# Reading side-chain replacements in a peptidase minibinder

The target was a peptidase from Actinomycetes: MRLLLSSWFLTPDSRPSALGGALATGRAGIVLNALDGYGDSRDRDYARENRTLENFGYSCEELDLRDYFAAPGELPERLAGLDLVWVLGGNAFVLARAMTQAGFRDALRNQLDRPEFLYGGYSAGACVAGPDLQGIELIDDPTVLPEGYSPDTAAECLGLVPFRIVPHWRSEHPETDGAERAAAHLAERGLLHRCLRDGEMLSLDDTTEPATKPATEPAT

The starting minibinder was: MIEELKEAIRANKKVQRTLFYMVKDGAAAGLSKGELKGIFEDVYEERLNLLAMLEEEKEREARK

Predicted structure:
């Protein structure tokens, strides 16, 4: 399982080695569903992320989870053709509902054993990798229901890591006060979490067999 | 050219910091949540472009 979980979108200084390298298809799916509750165009958001990922050698396309709400069984084949799923920020509850309604968690699990496959995301896209969104209601409105979303679908997370991510923590970002409150909420309850400042990310890779290391054994 | 890019990055950080304190002081109350997030993303994207240009210029200078 390979993950790249970022507070905000990537910077040139943070050239994570998780992106690019030995690709199978070189294709990336860009998920913008965290933005479905906003009134603004997302063409600029897609174009920004497409430019970034093309610099790492990916050929990008939008992976719109709404296309799978009525046909979630079609999503596994779509993911099988991708080396990367890159998930944008926005409203984490909207994103989690989209993922639940599209069957994204089950479809993604079939891909995480592939050594070339990477799940990545920033802000909301990082938060949904945890066990749940507890504390994130202090940042995002959990009641937003975009057109086409089922009112009965829970905001279930992917459960890829045992900790919750609090993005924009102590950053010059409009959501930083909510992030501070979210971190305090989780700490008061003894819930495992990771606070990320803007520009910070977590890279996790457990695809290699534990017995294959150490590679830097000294030659004596 | 390296010093001009460094100055532009410094000015960009100052713009983001100024916008941040305007938000905290309530001086941006006329913007929607989406408009506000978009402005911060635009400022941050400009910084990423300037940082990329600086890295290219450093590489060009290193080839001399």
């Amino acid at each position: 399982m390979r993950l790249l979980l970022s507070s905000w979108f990537l910077t040139p200084d943070s050239r994570p080695s998780a992106l690019g390298g030995a690709l199978a298809t070189g294709r990336a799916g860009i998920v913008l569903n965290a933005l479905d509750g906003y009134g603004d165009s997302r063409d600029r958001d897609y174009a920004r992320e497409n430019r970034t990922l093309e610099n790492f050698g990916y050929s990008c396309e939008e992976l719109d989870l709404r296309d799978y709400f009525a046909a979630p069984g079609e999503l596994p084949e779509r993911l099988a053709g991708l080396d990367l799923v890159w998930v944008l920020g926005g409203n984490a509850f909207v994103l989690a509902r989209a993922m639940t309604q599209a069957g994204f968690r089950d479809a993604l699990r079939n891909q995480l054993d592939r050594p070339e496959f990477l799940y990545g995301g920033y802000s909301a896209g990082a938060c949904v990798a945890g066990p749940d969104l507890q504390g994130i209601e202090l940042i995002d409105d959990p009641t937003v229901l975009p057109e086409g979303y089922s009112p009965d679908t829970a905001a279930e997370c992917l459960g890829l890591v045992p900790f919750r991510i609090v993005p924009h923590w102590r950053s010059e970002h409009p959501e930083t006060d909510g992030a501070e409150r979210a971190a305090a909420h989780l700490a008061e309850r003894g819930l495992l979490h990771r606070c990320l400042r803007d520009g910070e990310m977590l890279s996790l890779d457990d695809t290699t067999e534990p017995a294959t290391k150490p590679a830097t054994e000294p030659a004596t | 050219m390296i010093e001009e890019l460094k100055e532009a990055i410094r000015a960009n950080k100052k713009v983001q910091r100024t916008l941040f304190y305007m938000v905290k002081d309530g001086a941006a109350a006329g913007l929607s949540k989406g408009e506000l997030k978009g402005i911060f993303e635009d400022v941050y994207e400009e910084r990423l472009n300037l940082l990329a240009m600086l890295e290219e210029e450093k590489e060009r200078e290193a080839r001399k």

All structures and binding effects here are computed estimates that only experiments could confirm.

## 1. p.Lys37Leu/p.Glu41Asp

Binder Lys37 hydrogen-bonded to target Tyr38 and formed a salt bridge with Glu175, while binder Glu41 lay against target Trp8 and Phe9, near the like-charged Asp45. The pair was predicted to be a setback, so the start remained the working design. No reliable binding pose emerged, possibly reflecting the loss of lysine's polar contacts.

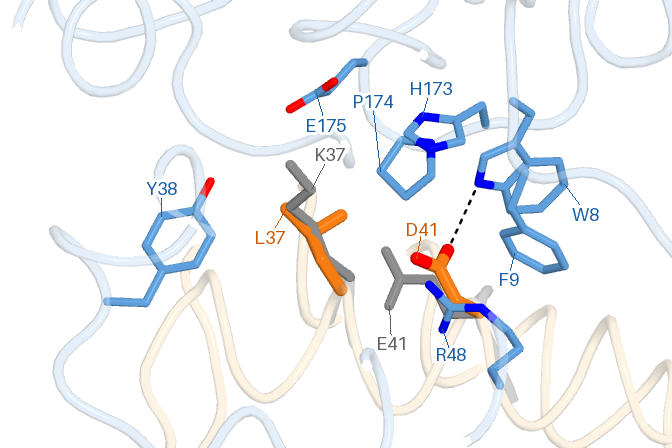
The p.Lys37Leu/p.Glu41Asp sites, with old side chains gray, new ones orange, and target residues including Trp8, Tyr38 and Glu175 blue. Dashes in these pictures mark polar contacts in a single prediction; some don't hold up in repeat predictions, and the text doesn't count them.

## 2. p.Arg17Lys/p.Glu41Val/p.Leu51Ile

Binder Arg17 formed a salt bridge with target Glu172, Glu41 touched target Trp8 and Phe9, and Leu51 met target Pro12. Predicted affinity worsened, and the variant was dropped. Its placement was uncertain. Lysine preserves charge but may not have reproduced arginine's reach and hydrogen-bonding geometry.

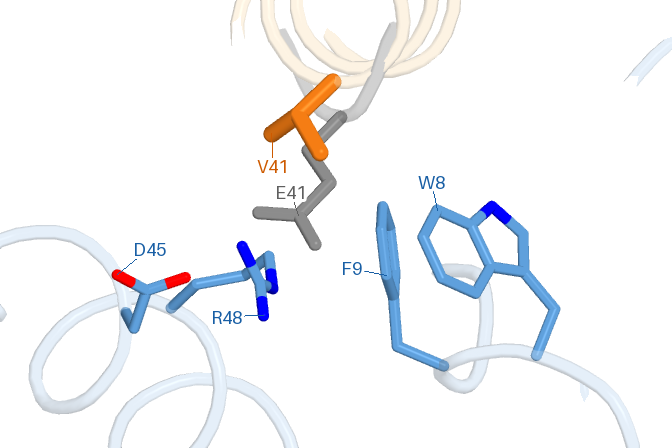
The p.Glu41Val replacement beside target Trp8, Phe9, Asp45 and Arg48.

## 3. p.Glu45Tyr/p.Leu48Glu

Binder Glu45 touched target Arg48 and paired with target Arg51, while binder Leu48 rested against target Phe9, Thr11 and Pro12. With these replacements, modelled affinity held about steady, and neither was kept.

The tyrosine met target Phe9, Pro12 and Arg48, but the new glutamate retained only Thr11. The binder shifted, gaining contacts with target Pro174 and Asp40 while its Gln16 and Arg17 released target Glu172. Gains and losses may have cancelled.

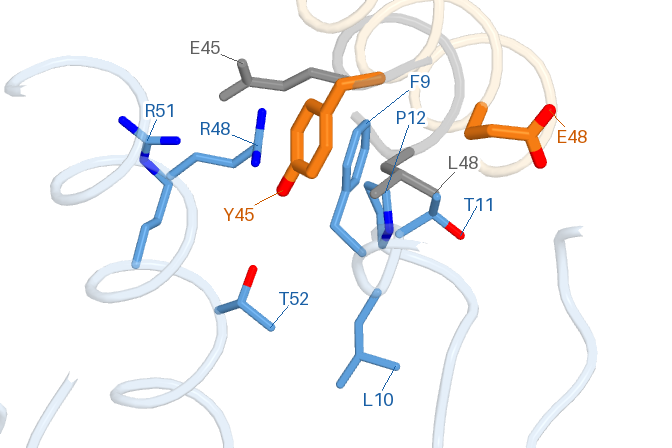
The p.Glu45Tyr/p.Leu48Glu sites near target Phe9, Pro12, Arg48 and Arg51.

## 4. p.Leu36Ile/p.Lys37Leu/p.Glu41Asp

On the binder's second helix, Leu36 touched target Pro174, Lys37 engaged target Tyr38 and Glu175, and Glu41 met target Trp8 and Phe9. The prediction flagged affinity as sharply up, and this variant became the working design.

Ile36 and Leu37 both sat against target Pro174, with the leucine also touching Glu175. Asp41 hydrogen-bonded to target Trp8 and touched Phe9, though it remained near Asp45. Only p.Leu36Ile separated this design from variant 1, making it decisive in this background. Its branched shape may have seated the helix better, but its unchanged contact partner did not explain the gain.

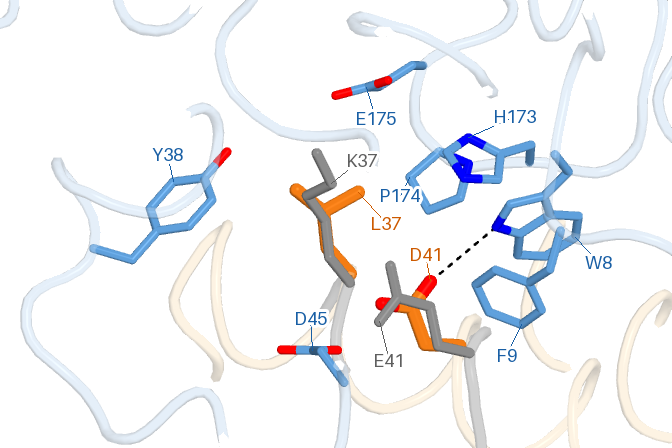
The p.Lys37Leu/p.Glu41Asp sites with target Trp8, Phe9, Pro174 and Glu175.

## 5. p.Arg17Asp/p.Phe40Leu

Binder Arg17 paired with target Glu172, and Phe40 nestled against target Trp8, His173 and Pro174. The variant was modelled as a severely compromised binder and was discarded. No dependable pose was found. Aspartate could have repelled Glu172, while leucine offered less packing surface than an aromatic ring.

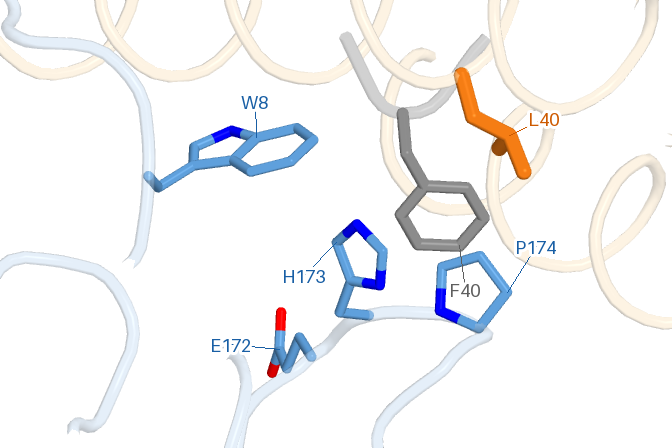
The p.Phe40Leu replacement among target Trp8, Glu172, His173 and Pro174.

## 6. p.Lys13Arg/p.Arg17Lys/p.Phe40Trp

Binder Lys13 only grazed target Glu172, the partner of binder Arg17, while Phe40 contacted target Trp8, His173 and Pro174. The combination was predicted to be a major setback and was not kept. Its contacts could not be assigned confidently. Tryptophan may have crowded the site, or lysine weakened the salt bridge.

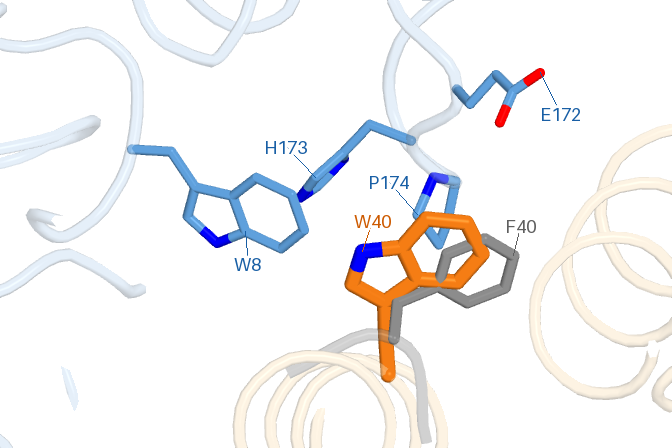
The p.Phe40Trp replacement among target Trp8, Glu172, His173 and Pro174.

## 7. p.Arg17Lys/p.Leu51Glu/p.Ala52Val

In the working design, Arg17 paired with target Glu172, Leu51 touched target Asp13, and Ala52 brushed target Pro12. Computed affinity worsened greatly, and the variant was set aside. It lacked a convincing pose. Beyond the loss of arginine, putting glutamate near Asp13 may have introduced repulsion.

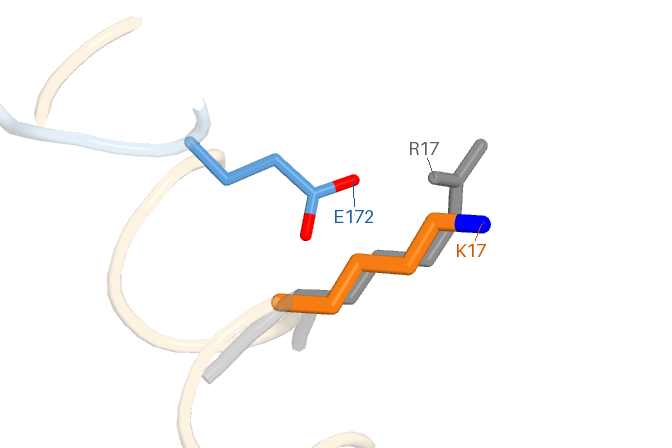
The p.Arg17Lys replacement beside target Glu172, with the variant overlaid on the earlier design's pose.

## 8. p.Asp41Tyr/p.Glu55Met

Binder Asp41 hydrogen-bonded to target Trp8, while Glu55 sat near the like-charged target Asp13. With both replaced, expected affinity fell steeply, so the working design stood. The binder could not be placed reliably. A bulky ring replacing the small aspartate may have outweighed any relief of charge repulsion.

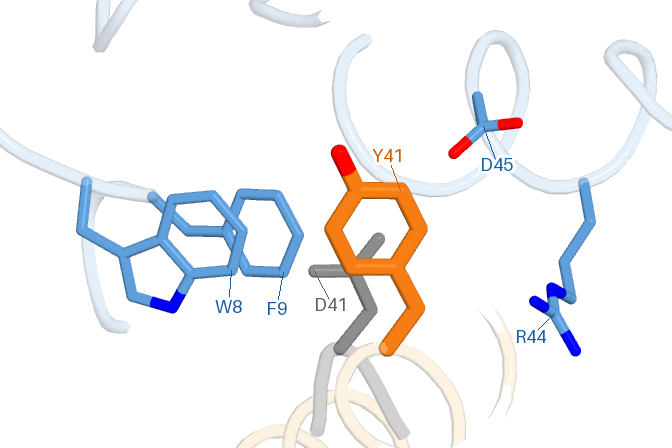
The p.Asp41Tyr replacement near target Trp8, Phe9, Arg44 and Asp45.

## 9. p.Gln16Arg/p.Phe20Tyr

On the binder's first helix, Gln16 hydrogen-bonded to the backbone of target Glu172, and Phe20 lay across target Glu172, His173 and Thr176. Predicted affinity was flagged as sharply down, and neither replacement advanced.

Arg16 scarcely reached Glu172, and Tyr20 met target His173, Pro174 and Thr176. Despite some new packing elsewhere, binder Arg17 lost its salt bridge and Ile36 left target Pro174. Losing the backbone hydrogen bond may have let the helix slip.

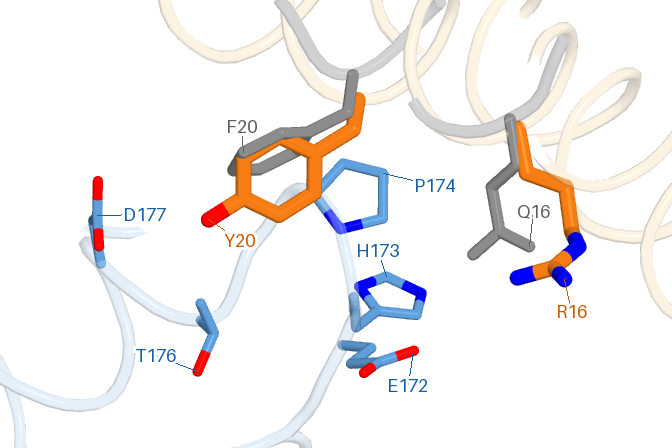
The p.Gln16Arg/p.Phe20Tyr sites near target Glu172, His173 and Thr176, with the old binder overlaid on the new pose.

## 10. p.Phe20Lys/p.Leu51Glu

Binder Phe20 covered target Glu172, His173 and Thr176, and Leu51 touched target Asp13. In the prediction, the variant behaved as a much weaker binder, and it was dropped.

Lys20 met only target Pro174, and Glu51 found no lasting partner. Binder Gln16 and Arg17 let go of target Glu172, which paired with binder Arg47 instead. The ring had probably helped position the first helix, although either replacement could have contributed.

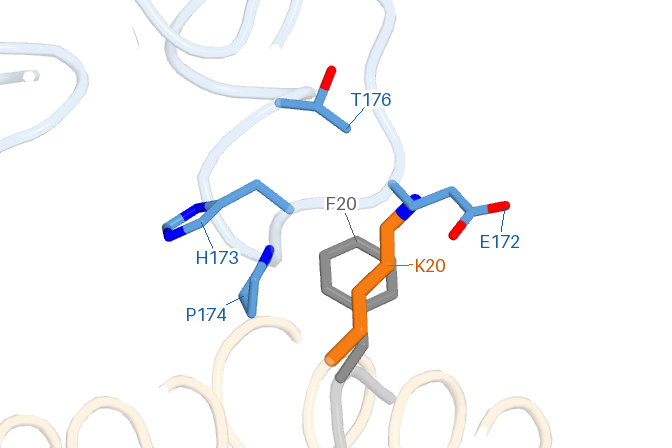
The p.Phe20Lys replacement near target Glu172, His173 and Pro174, with the old binder overlaid on the new pose.

## 11. p.Phe20Tyr/p.Glu55Ile

Binder Phe20 rested on target Glu172, His173 and Thr176, while Glu55 lay near the acidic target Asp13. The pair was predicted to be an improvement and entered the working design.

Tyr20 kept the same partners, and Ile55 settled against target Pro12 and Asp13. Exchanging repulsion for packing plausibly helped, though neither replacement was tested alone. Tyrosine's acceptance here suggested that p.Gln16Arg had been the liability in variant 9.

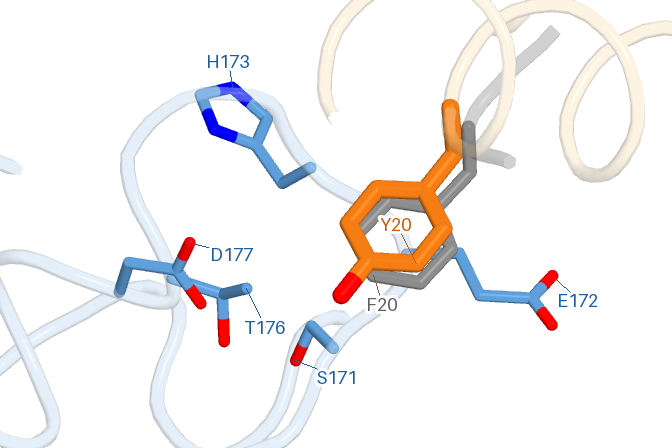
The p.Phe20Tyr replacement beside target Glu172, His173 and Thr176.

## 12. p.Lys33Arg/p.Asp41Leu

Binder Lys33 hydrogen-bonded to the backbone of target Ile139, and Asp41 to target Trp8. Modelled affinity worsened markedly, leaving the working design unchanged. No trustworthy pose resulted. Leucine's side chain cannot accept a hydrogen bond, which may account for part of the loss.

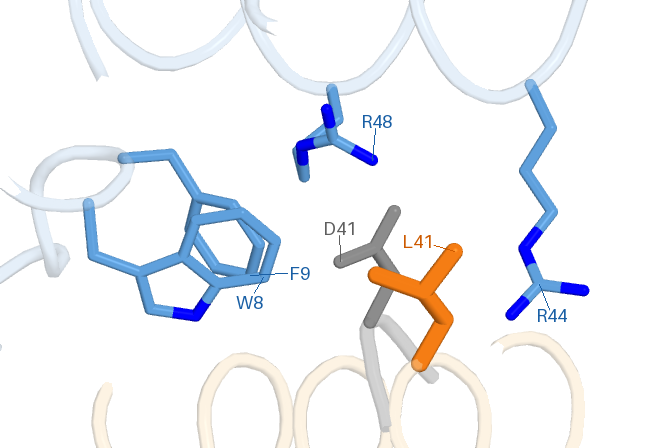
The p.Asp41Leu replacement near target Trp8, Phe9, Arg44 and Arg48.

## 13. p.Tyr20Lys/p.Asp42Val

Binder Tyr20 contacted target Glu172, His173 and Thr176, and Asp42 formed a salt bridge with target Arg44. When the binder carried both replacements, its predicted affinity fell sharply, and they were discarded. The pose was unresolved, but giving up both ring packing and a charge pair was probably costly.

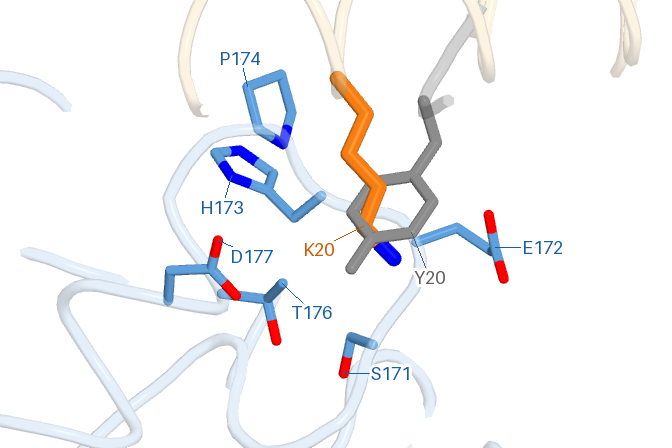
The p.Tyr20Lys replacement near target Glu172, His173, Thr176 and Asp177.

## 14. p.Asp41Val/p.Ile55Asn

Binder Asp41 engaged target Trp8 and Phe9, while Ile55 leaned on target Pro12 and Asp13. The calculation flagged a large drop in affinity, so the variant was not retained. It had no well-defined placement. Valine could not supply aspartate's hydrogen bond, and polar asparagine may have suited the proline surface poorly.

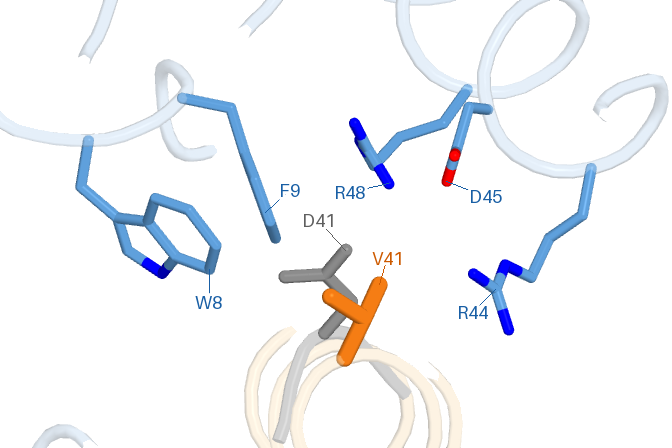
The p.Asp41Val replacement beside target Trp8, Phe9 and Asp45.

## 15. p.Arg17His/p.Tyr20Trp/p.Lys33Arg

Binder Arg17 paired with target Glu172, Tyr20 covered target Glu172, His173 and Thr176, and Lys33 bonded to the backbone of target Ile139. The variant was modelled as a weaker binder and was not adopted.

His17 hydrogen-bonded to Glu172, and Trp20 preserved the ring contacts. Arg33 kept the backbone bond and added a salt bridge to target Glu175. That addition may not have repaid the salt bridge lost with histidine, which is usually uncharged.

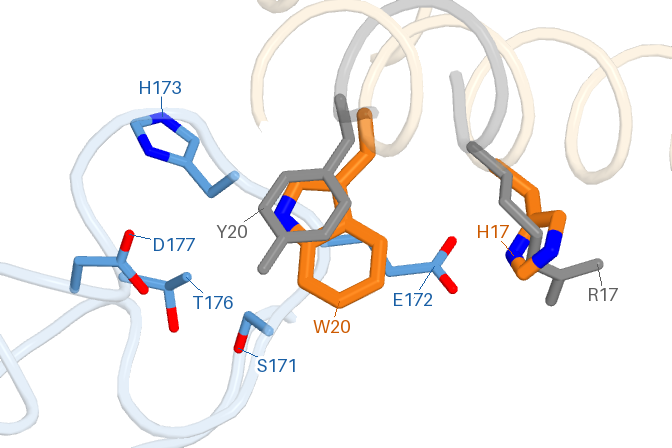
The p.Arg17His/p.Tyr20Trp sites beside target Glu172, His173 and Thr176.

## 16. p.Gln16Val/p.Arg17Asn/p.Ile55His

Binder Gln16 and Arg17 held target Glu172 by its backbone and side chain, and Ile55 touched target Pro12 and Asp13. The combination was predicted to be a large setback and was dropped. No clear pose emerged, perhaps because valine could not make the hydrogen bond, nor asparagine the salt bridge.

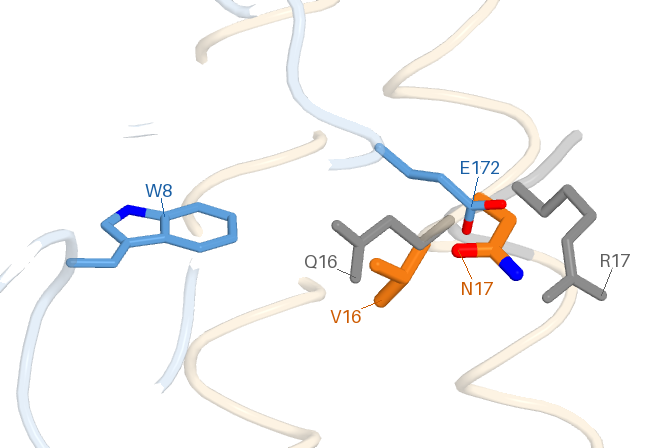
The p.Gln16Val/p.Arg17Asn sites with target Trp8 and Glu172, with the variant overlaid on the earlier design's pose.

## What the predictions favor

The best design was variant 11, carrying p.Phe20Tyr/p.Leu36Ile/p.Lys37Leu/p.Glu41Asp/p.Glu55Ile. Its interface was modelled confidently, and it was predicted to bind far better than the start.

Its sequence was: MIEELKEAIRANKKVQRTLYYMVKDGAAAGLSKGEILGIFDDVYEERLNLLAMLIEEKEREARK

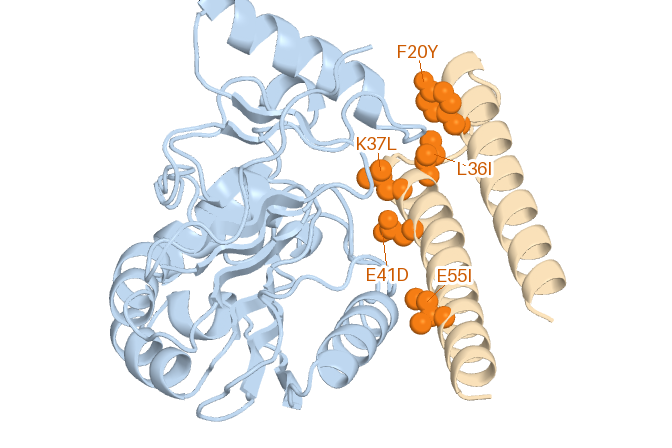
The final complex, with the target pale blue, the binder pale orange, and side chains that differ from the start as orange spheres.

On the binder's first helix, the predictions favor a hold on target Glu172 through a backbone hydrogen bond from Gln16 and a salt bridge from Arg17. Beside them, position 20 suits tyrosine or phenylalanine lying against target His173 and Thr176.

On the second helix, they favor hydrophobic Ile36, Leu37 and Phe40 around target Pro174, accompanied by the small hydrogen-bond acceptor Asp41 at target Trp8. Binder Tyr44, Leu48, Leu51, Ala52 and Ile55 provide a largely nonpolar face for the target loop from Trp8 to Asp13. Binder Lys24, Asp42 and Glu45 complement target Asp177, Arg44 and Arg51 respectively, and binder Lys33 bonds to the target backbone at Ile139.

The predictions disfavor designs that replace binder Gln16, Arg17 or Phe40, or that put lysine at 20, a hydrophobic or aromatic residue at 41, or an acid near target Asp13. Because these replacements came in combinations, each individual preference remains an inference.